# Side-chain swaps in a nanobody designed against a PadR-family regulator

The target was a transcription regulator PadR N-terminal domain-containing protein from Bacillota.

Target sequence: MAKEHNFFKMEMLILLILKQGNCYGYELAGILKKQTEGIIDIKMGTLYPILYKLADDHCITGMEVREGRRTKIIYKLEPKGEALLVTLQKRYTVWVQAIDMIMKGA

Starting nanobody (VHH), numbered sequentially along the chain: EVQLVESGGGVVQPGGSLRLSCAASGFTGNPIAMAWYRQAAGIERELIASIIVGMGPKYVDSVKGRFTISRDNSENTMYLQMNSLRAEDTGLYYCARLGDDDDGWIYWGQGTLVTVSS

Co-folded model of the target and the binder:
């Protein structure tokens, strides 16, 4: 579980990707891996609980796409999710700047 | 071939109980999420209970305290214990499963009919 003083939360990464465009939930792991050149390699089992929580909090919405007796969910970023993203990005930036101060003082 | 088969539906009087089962076969990984949905005539399916990896069971308000979702990992089976049944609980009950090693598919069973009438 990510804590306040970690660099970032997985929510921030998910919301950033959805800001780029709607996508299926299952695509998130692959997009993260591709955009970070393999550095962020997360199983979908780790990401789906986070997606559910974001949807339950109304930060994102899921739309069902049906194929026979199976379905996929396309996710869309909502205004509440954009507000959360702004907060998470500010926190991340503050932590990065703080670490930069330490590195430059060495 | 992956398959979900619901069972345990039937006709019951108001105040009665039923236990639904959802047997999974053909899946190679552990489920990320499992859920029960119900569909009344002429209405879209509604989520009523779910289990997601890393979270406890969740319920919609209309079934809280009356329904209990559970699963048996050794039997690859999910259950819905339904107590204090009401006429408005009548409908077709579906199980749904999202697998860890799948590419995002949610699989559905054919449903089992629950009728609550006096």
């Amino acid at each position: 579980m990510a804590k306040e003083h970690n660099f970032f939360k997985m929510e921030m990464l998910i919301l950033l990707i959805l800001k780029q465009g709607n996508c299926y939930g299952y695509e998130l792991a692959g997009i993260l891996k591709k955009q970070t050149e393999g550095i962020i390699d997360i199983k979908m089992g780790t990401l789906y609980p986070i997606l559910y929580k974001l949807a339950d909090d109304h930060c994102i919405t899921g739309m069902e796409v049906r194929e026979g007796r199976r379905t996929k969910i396309i996710y869309k970023l909502e205004p509440k999710g954009e507000a959360l993203l702004v907060t998470l990005q500010k926190r991340y930036t503050v932590w990065v700047q703080a670490i930069d101060m330490i590195m430059k003082g060495a | 071939e992956v398959q979900l088969v619901e069972s345990g539906g039937g006709v019951v009087q108001p105040g009665g109980s039923l236990r639904l089962s959802c047997a999974a076969s053909g899946f190679t990984g552990n489920p990320i999420a499992m859920a029960w949905y119900r569909q009344a005539a002429g209405i879209e399916r509604e989520l009523i209970a779910s289990i997601i990896v890393g979270m406890g069971p969740k319920y919609v308000d209309s079934v809280k305290g009356r329904f209990t979702i559970s699963r048996d990992n050794s039997e690859n089976t999910m259950y819905l214990q339904m107590n204090s049944l009401r006429a408005e609980d009548t409908g077709l009950y579906y199980c749904a499963r999202l697998g860890d090693d799948d590419d995002g598919w949610i699989y559905w069973g054919q449903g089992t009919l629950v009728t609550v009438s006096s």

Every structure and verdict on binding here is a computed prediction, and none has been checked by experiment.

## 1. W105R

The first swap replaced W105, in the binder's CDR3, with arginine. The starting design, which served as the baseline, had no reliable placement on the target, so the tryptophan's partners were unknown. W105R was a poorer predicted binder and was dropped. Its placement was uncertain too, leaving no contacts to explain the result.

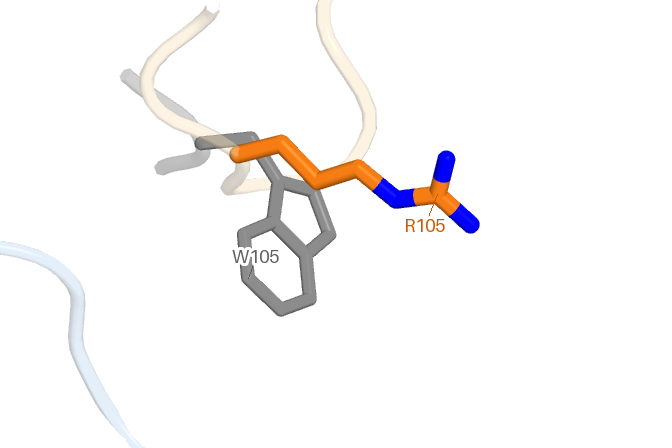
W105R, with the old binder laid onto the new pose, the old side chain gray and the new one orange; target residues are blue in close-ups, but none is near enough to draw here. Throughout, dashed lines are the polar contacts of just the one model drawn; the text goes by what most predictions agree on, which may be fewer bonds.

## 2. W105F

W105F kept an aromatic ring at the same unplaced CDR3 position but made it smaller. This gave a poorer predicted binder, still without a dependable pose. Aromatic character alone apparently could not stand in for tryptophan.

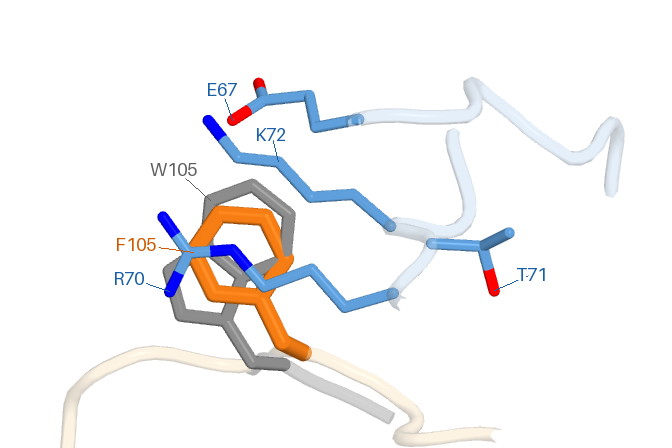
W105F with target residues E67, R70, T71 and K72.

## 3. W105K

Next, W105K exchanged the binder's rigid indole for a flexible, positively charged chain. The variant was a poorer predicted binder than the baseline. Neither design docked convincingly, so the loss could not be traced to any interaction.

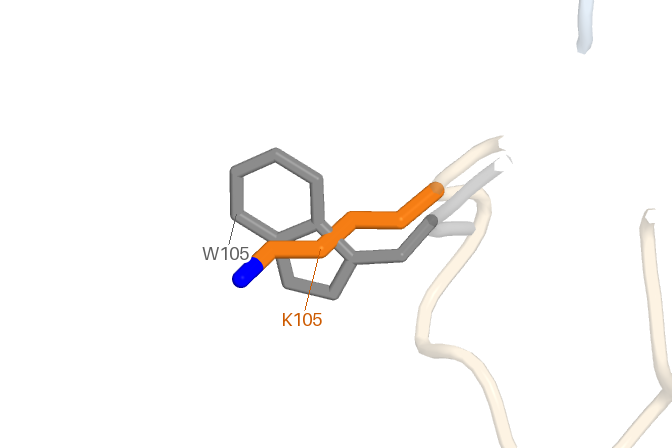
W105K, with the old binder laid onto the new pose and no target residue close enough to draw.

## 4. I106L

I106L moved the branch point of the neighboring CDR3 side chain, whose partners were also unknown. The result was a comparable predicted binder, and the baseline kept isoleucine. The pose remained unresolved, though little change is reasonable for two hydrophobic residues of equal size.

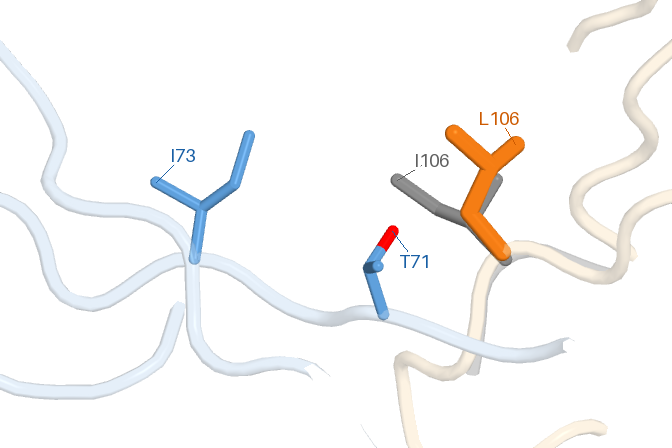
I106L beside target residues T71 and I73.

## 5. W105S

W105S cut the CDR3 tryptophan, still without assignable contacts, down to a small polar serine. A poorer predicted binder resulted, again with no trustworthy placement. The starting sequence remained the baseline.

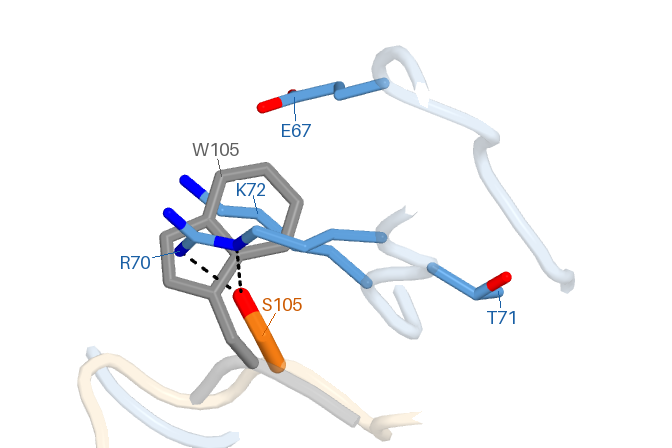
W105S with target residues E67, R70, T71 and K72.

## 6. I52F

In CDR2, I52F put an aromatic ring in place of an isoleucine that had no defined partners. This was a far better predicted binder and became the baseline.

The complex now had a credible pose, with binder F52 resting against Y48, P49 and Y52 on a target helix. Two tyrosines and a proline offer broad ring surfaces, which probably suit a flat phenyl group better than a branched aliphatic chain.

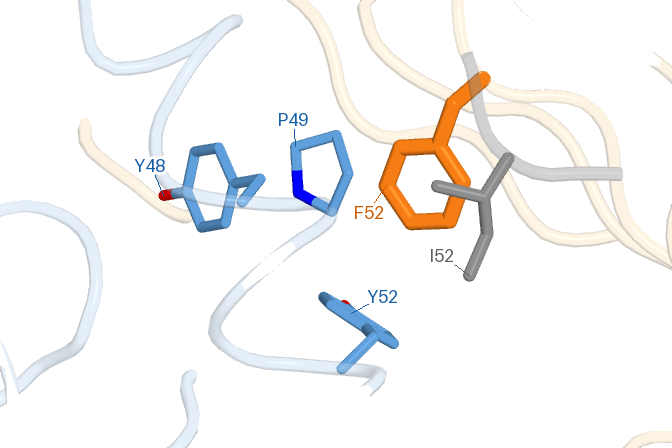
I52F with target residues Y48, P49 and Y52.

## 7. I32F

I32F enlarged a CDR1 residue that lay against target G45 and Y48. It produced a poorer predicted binder, so I32 stayed. The phenylalanine kept both contacts and also reached target M44, so lost packing was not the explanation. The ring may simply have fitted less comfortably against this part of the helix.

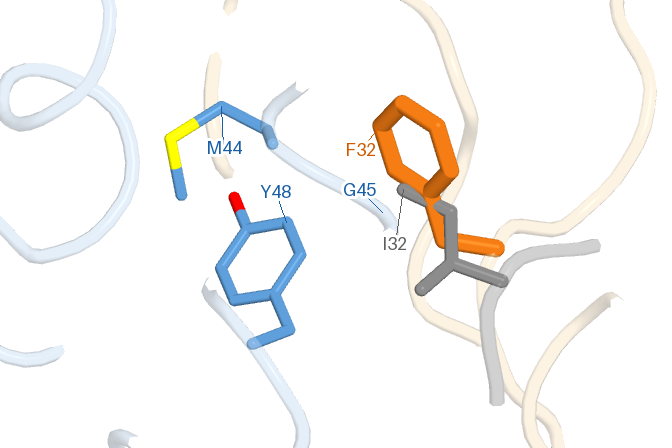
I32F with target residues M44, G45 and Y48.

## 8. F52R

F52R replaced the binder ring that covered target Y48, P49 and Y52 with a long cationic side chain. The variant was a poorer predicted binder and was set aside.

Arginine still touched target Y52 and formed a salt bridge with target D56. Elsewhere, binder K58 also paired with D56, and binder A33 met target Y52. The new charge pairs seemingly could not repay the packing lost on target Y48 and P49.

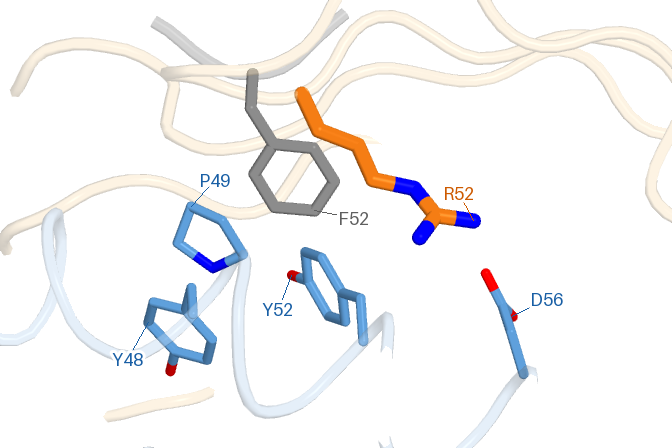
F52R with target residues Y48, P49, Y52 and D56.

## 9. M55Q/D103F

M55Q/D103F changed two loops together. In CDR2, M55 had packed against target P49, while in CDR3, D103 only grazed target Y26 and K72. The pair made a better predicted binder, and both swaps entered the baseline.

Q55 merely brushed P49, F103 stayed at the fringe of Y26 and K72, and binder I32 gained contact with target M44. A small shift in fit may have helped, but these contacts explain little, and neither swap can be credited alone.

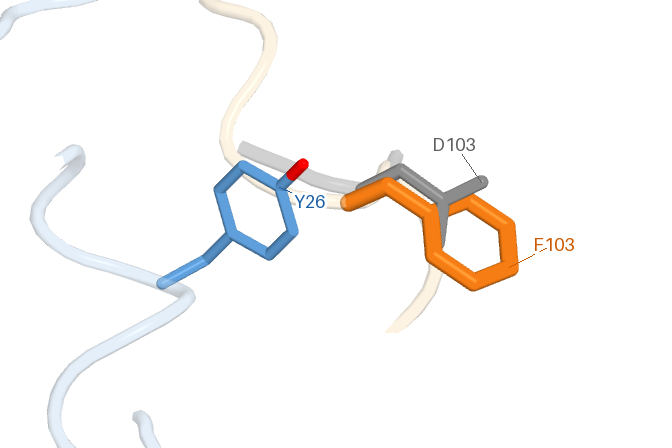
D103F with target residue Y26.

## 10. W105F

W105F was tried again on the current baseline, where the tryptophan lay against target strand residues E67, R70, T71 and K72. It was a far poorer predicted binder, and the complex lost its defined pose. The wide indole probably covers the aliphatic stretches of these polar side chains in a way that a single ring cannot.

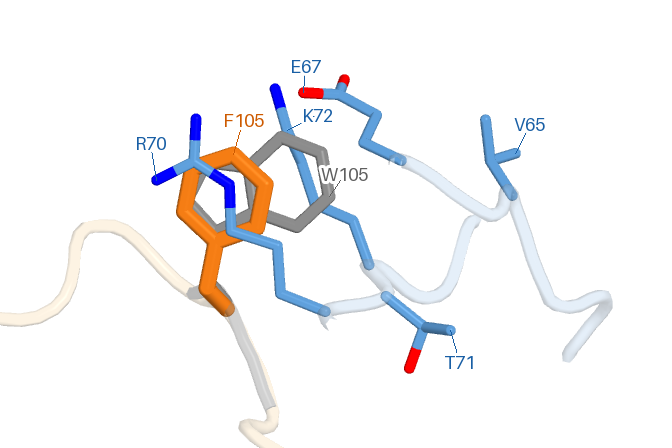
W105F with target residues V65, E67, R70, T71 and K72.

## 11. Y107F

Y107F removed the hydroxyl from a CDR3 tyrosine that both packed against target R70 and hydrogen-bonded to it. That left a poorer predicted binder. The ring stayed on R70, but the hydrogen bond disappeared, as did the contact between binder I32 and target M44. The hydroxyl therefore seems to add something beyond what the ring provides.

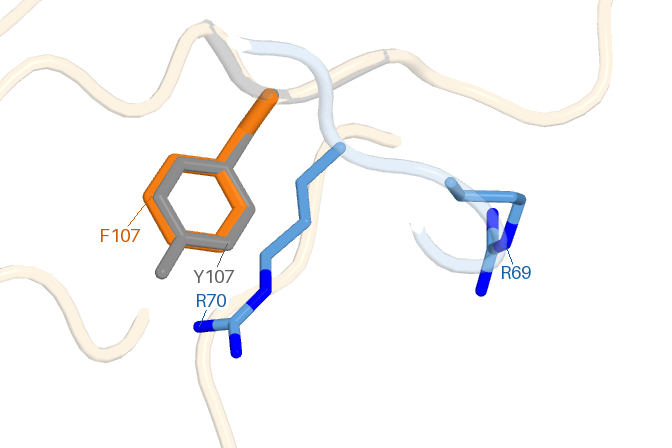
Y107F with target residues R69 and R70.

## 12. F52E

With F52E, a carboxylate replaced the CDR2 ring that sat on target Y48, P49 and Y52. The design became a far poorer predicted binder.

Glutamate found no lasting partner. Binder F103 settled against target Y26, but binder I32 and I106 lost their contacts with target M44 and I73, respectively. Removing the CDR2 anchor likely disturbed the other loops as well.

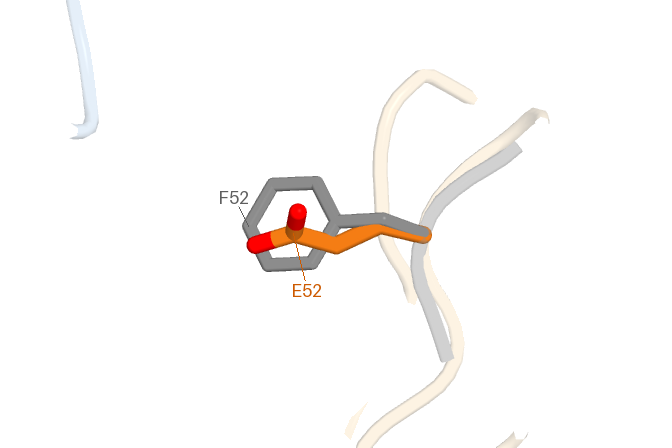
F52E, with the old binder laid onto the new pose and no target residue close enough to draw.

## 13. Y107Q

Y107Q took away the binder's ring at target R70 while keeping a side chain capable of hydrogen bonding. This was a far poorer predicted binder, and it could no longer be placed reliably. Set beside the milder loss from Y107F, the result suggests that the ring supplies the main support and the hydroxyl adds to it.

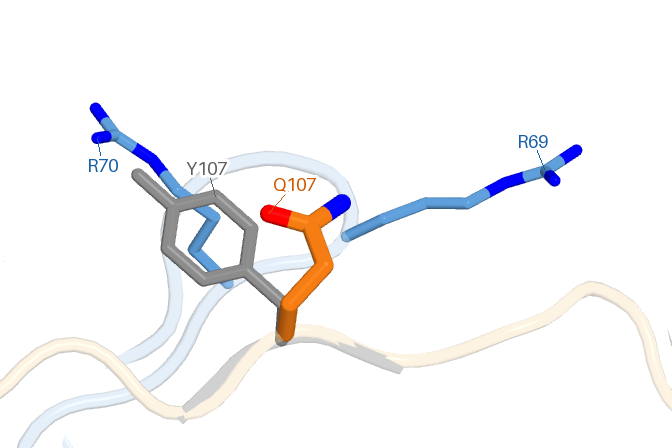
Y107Q with target residues R69 and R70.

## 14. A33L

A33L lengthened a CDR1 alanine that made no consistent contact with the target. The swap yielded a better predicted binder and was carried forward. Leucine reached target Y52, which binder F52 also touched, so it probably extended the hydrophobic patch into space that alanine had left empty.

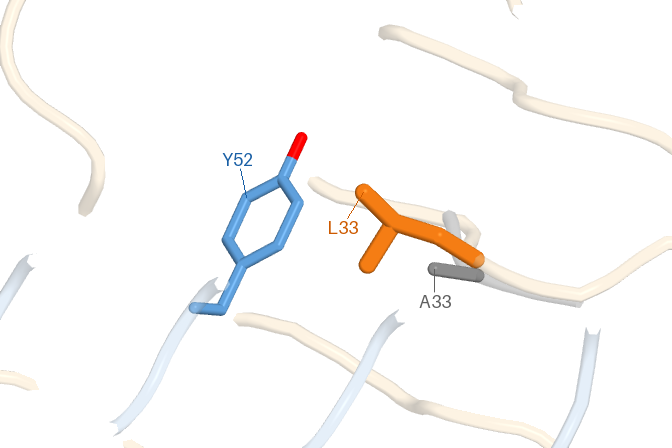
A33L with target residue Y52.

## 15. D100V/G104M

D100V/G104M added two hydrophobic side chains to CDR3. D100 had only skimmed target M44, and G104 had glancing contact with target Y26, Y48, T71 and K72. Together the swaps gave a far poorer predicted binder, and neither was kept.

V100 had no stable partner, while M104 packed against target Y26 and K72. Binder F103 gained packing on target M44 and a backbone hydrogen bond to target Y48, but binder I32 lost M44. These changes do not readily explain so large a drop. The loop may have needed glycine's flexibility or aspartate's polarity, which this trial could not separate.

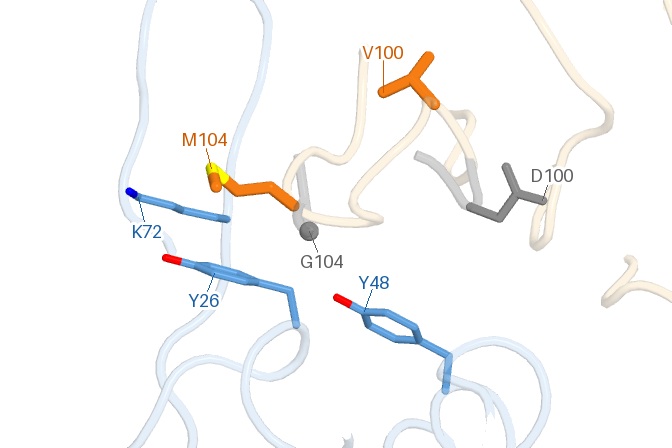
D100V/G104M with target residues Y26, Y48 and K72.

## 16. F52D

F52D put a short acidic residue where the binder's ring met target Y48, P49 and Y52. The outcome was a far poorer predicted binder with no convincing pose. As with glutamate, a charged group would be costly to bury here and would offer little packing surface. Phenylalanine had now fared better than isoleucine, arginine and both acids.

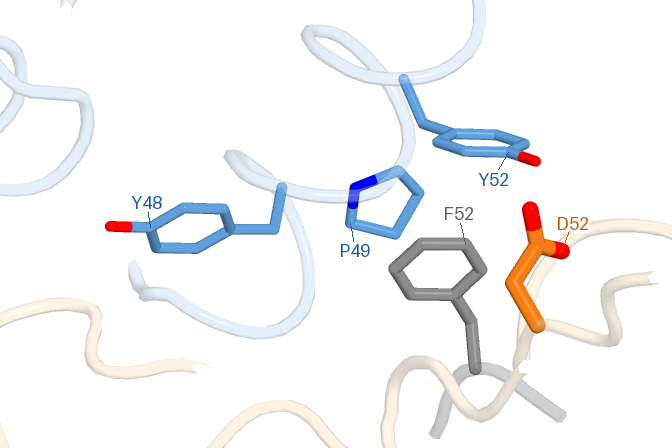
F52D with target residues Y48, P49 and Y52.

## 17. Q55V

Q55V replaced the CDR2 glutamine, which lightly touched target P49, with a shorter, beta-branched residue. It was a far poorer predicted binder. Valine made no persistent target contact, but losing so faint a touch hardly accounts for the drop. Methionine and glutamine are both longer and more flexible, so branching beside the backbone may have strained the loop.

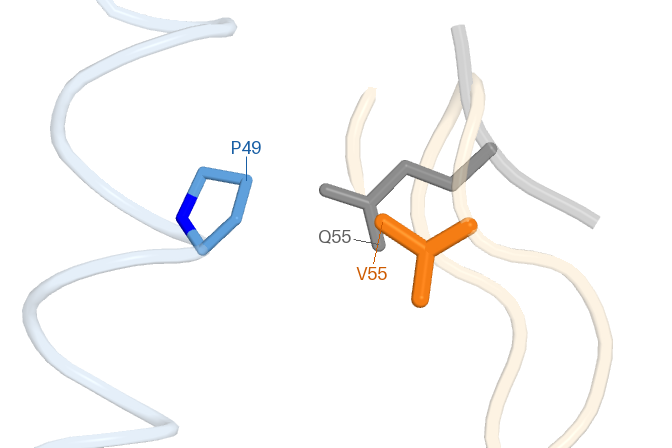
Q55V with target residue P49.

## 18. W105D

W105D substituted a small acid for the binder indole spanning target E67, R70, T71 and K72. A far poorer predicted binder emerged, with no reliable placement, and the baseline stood. Although target R70 and K72 are positively charged, this surface apparently favored broad packing over a complementary charge.

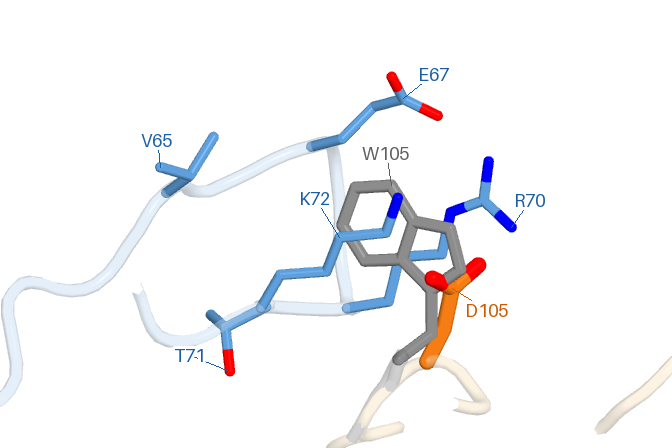
W105D, with the variant laid onto the earlier design's pose beside target residues V65, E67, R70, T71 and K72.

## The best design and what the target favors

The best design carried A33L/I52F/M55Q/D103F. It was a far better predicted binder than the start, and its interface was modelled with confidence.

Final sequence: EVQLVESGGGVVQPGGSLRLSCAASGFTGNPILMAWYRQAAGIERELIASIFVGQGPKYVDSVKGRFTISRDNSENTMYLQMNSLRAEDTGLYYCARLGDDDFGWIYWGQGTLVTVSS

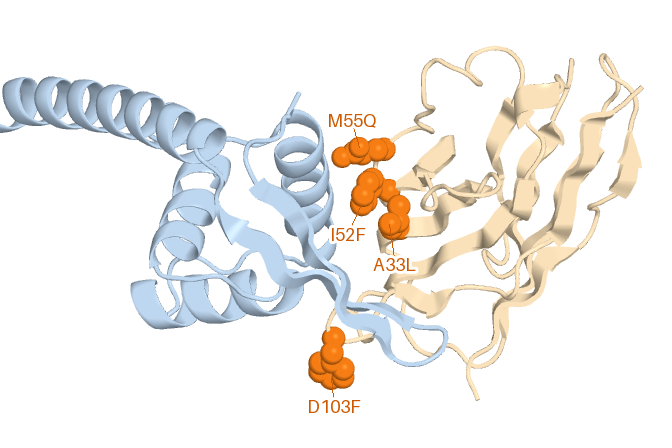
The whole final complex, with the target pale blue, the binder pale orange and the side chains that differ from the start as orange spheres.

The predictions favor a binder that covers two target surfaces. On the helical surface, they favor phenylalanine at binder position 52, against target Y48, P49 and Y52, supported by leucine at position 33. Binder I32 covered target M44 and G45 and was preferred over a larger ring. Binder L98 also packed against target Y48, though it was never varied.

On the target's strands and adjoining loop, the predictions favor tryptophan at binder position 105, across target E67, R70, T71 and K72, and tyrosine at 107, offering both ring and hydroxyl to target R70. Binder I106 packed against target I73 and formed a backbone-to-backbone hydrogen bond with target T71. Leucine did about as well there, but was tried only before a pose emerged. The binder's framework W108 paired its backbone with that of target R69, lay against R69 and R70, and hydrogen-bonded to T71. Its contribution went untested, as did the possible repulsion between binder R45 and target R66.

The predictions disfavor charged residues at binder position 52, every replacement tried for W105 or Y107, valine at 55, and the D100V/G104M pair. They favor Q55 and F103 in combination, despite their light contacts. Extra contacts alone did not ensure a better predicted binder, and the clearest preference was for aromatic side chains of the appropriate shape at binder positions 52, 105 and 107.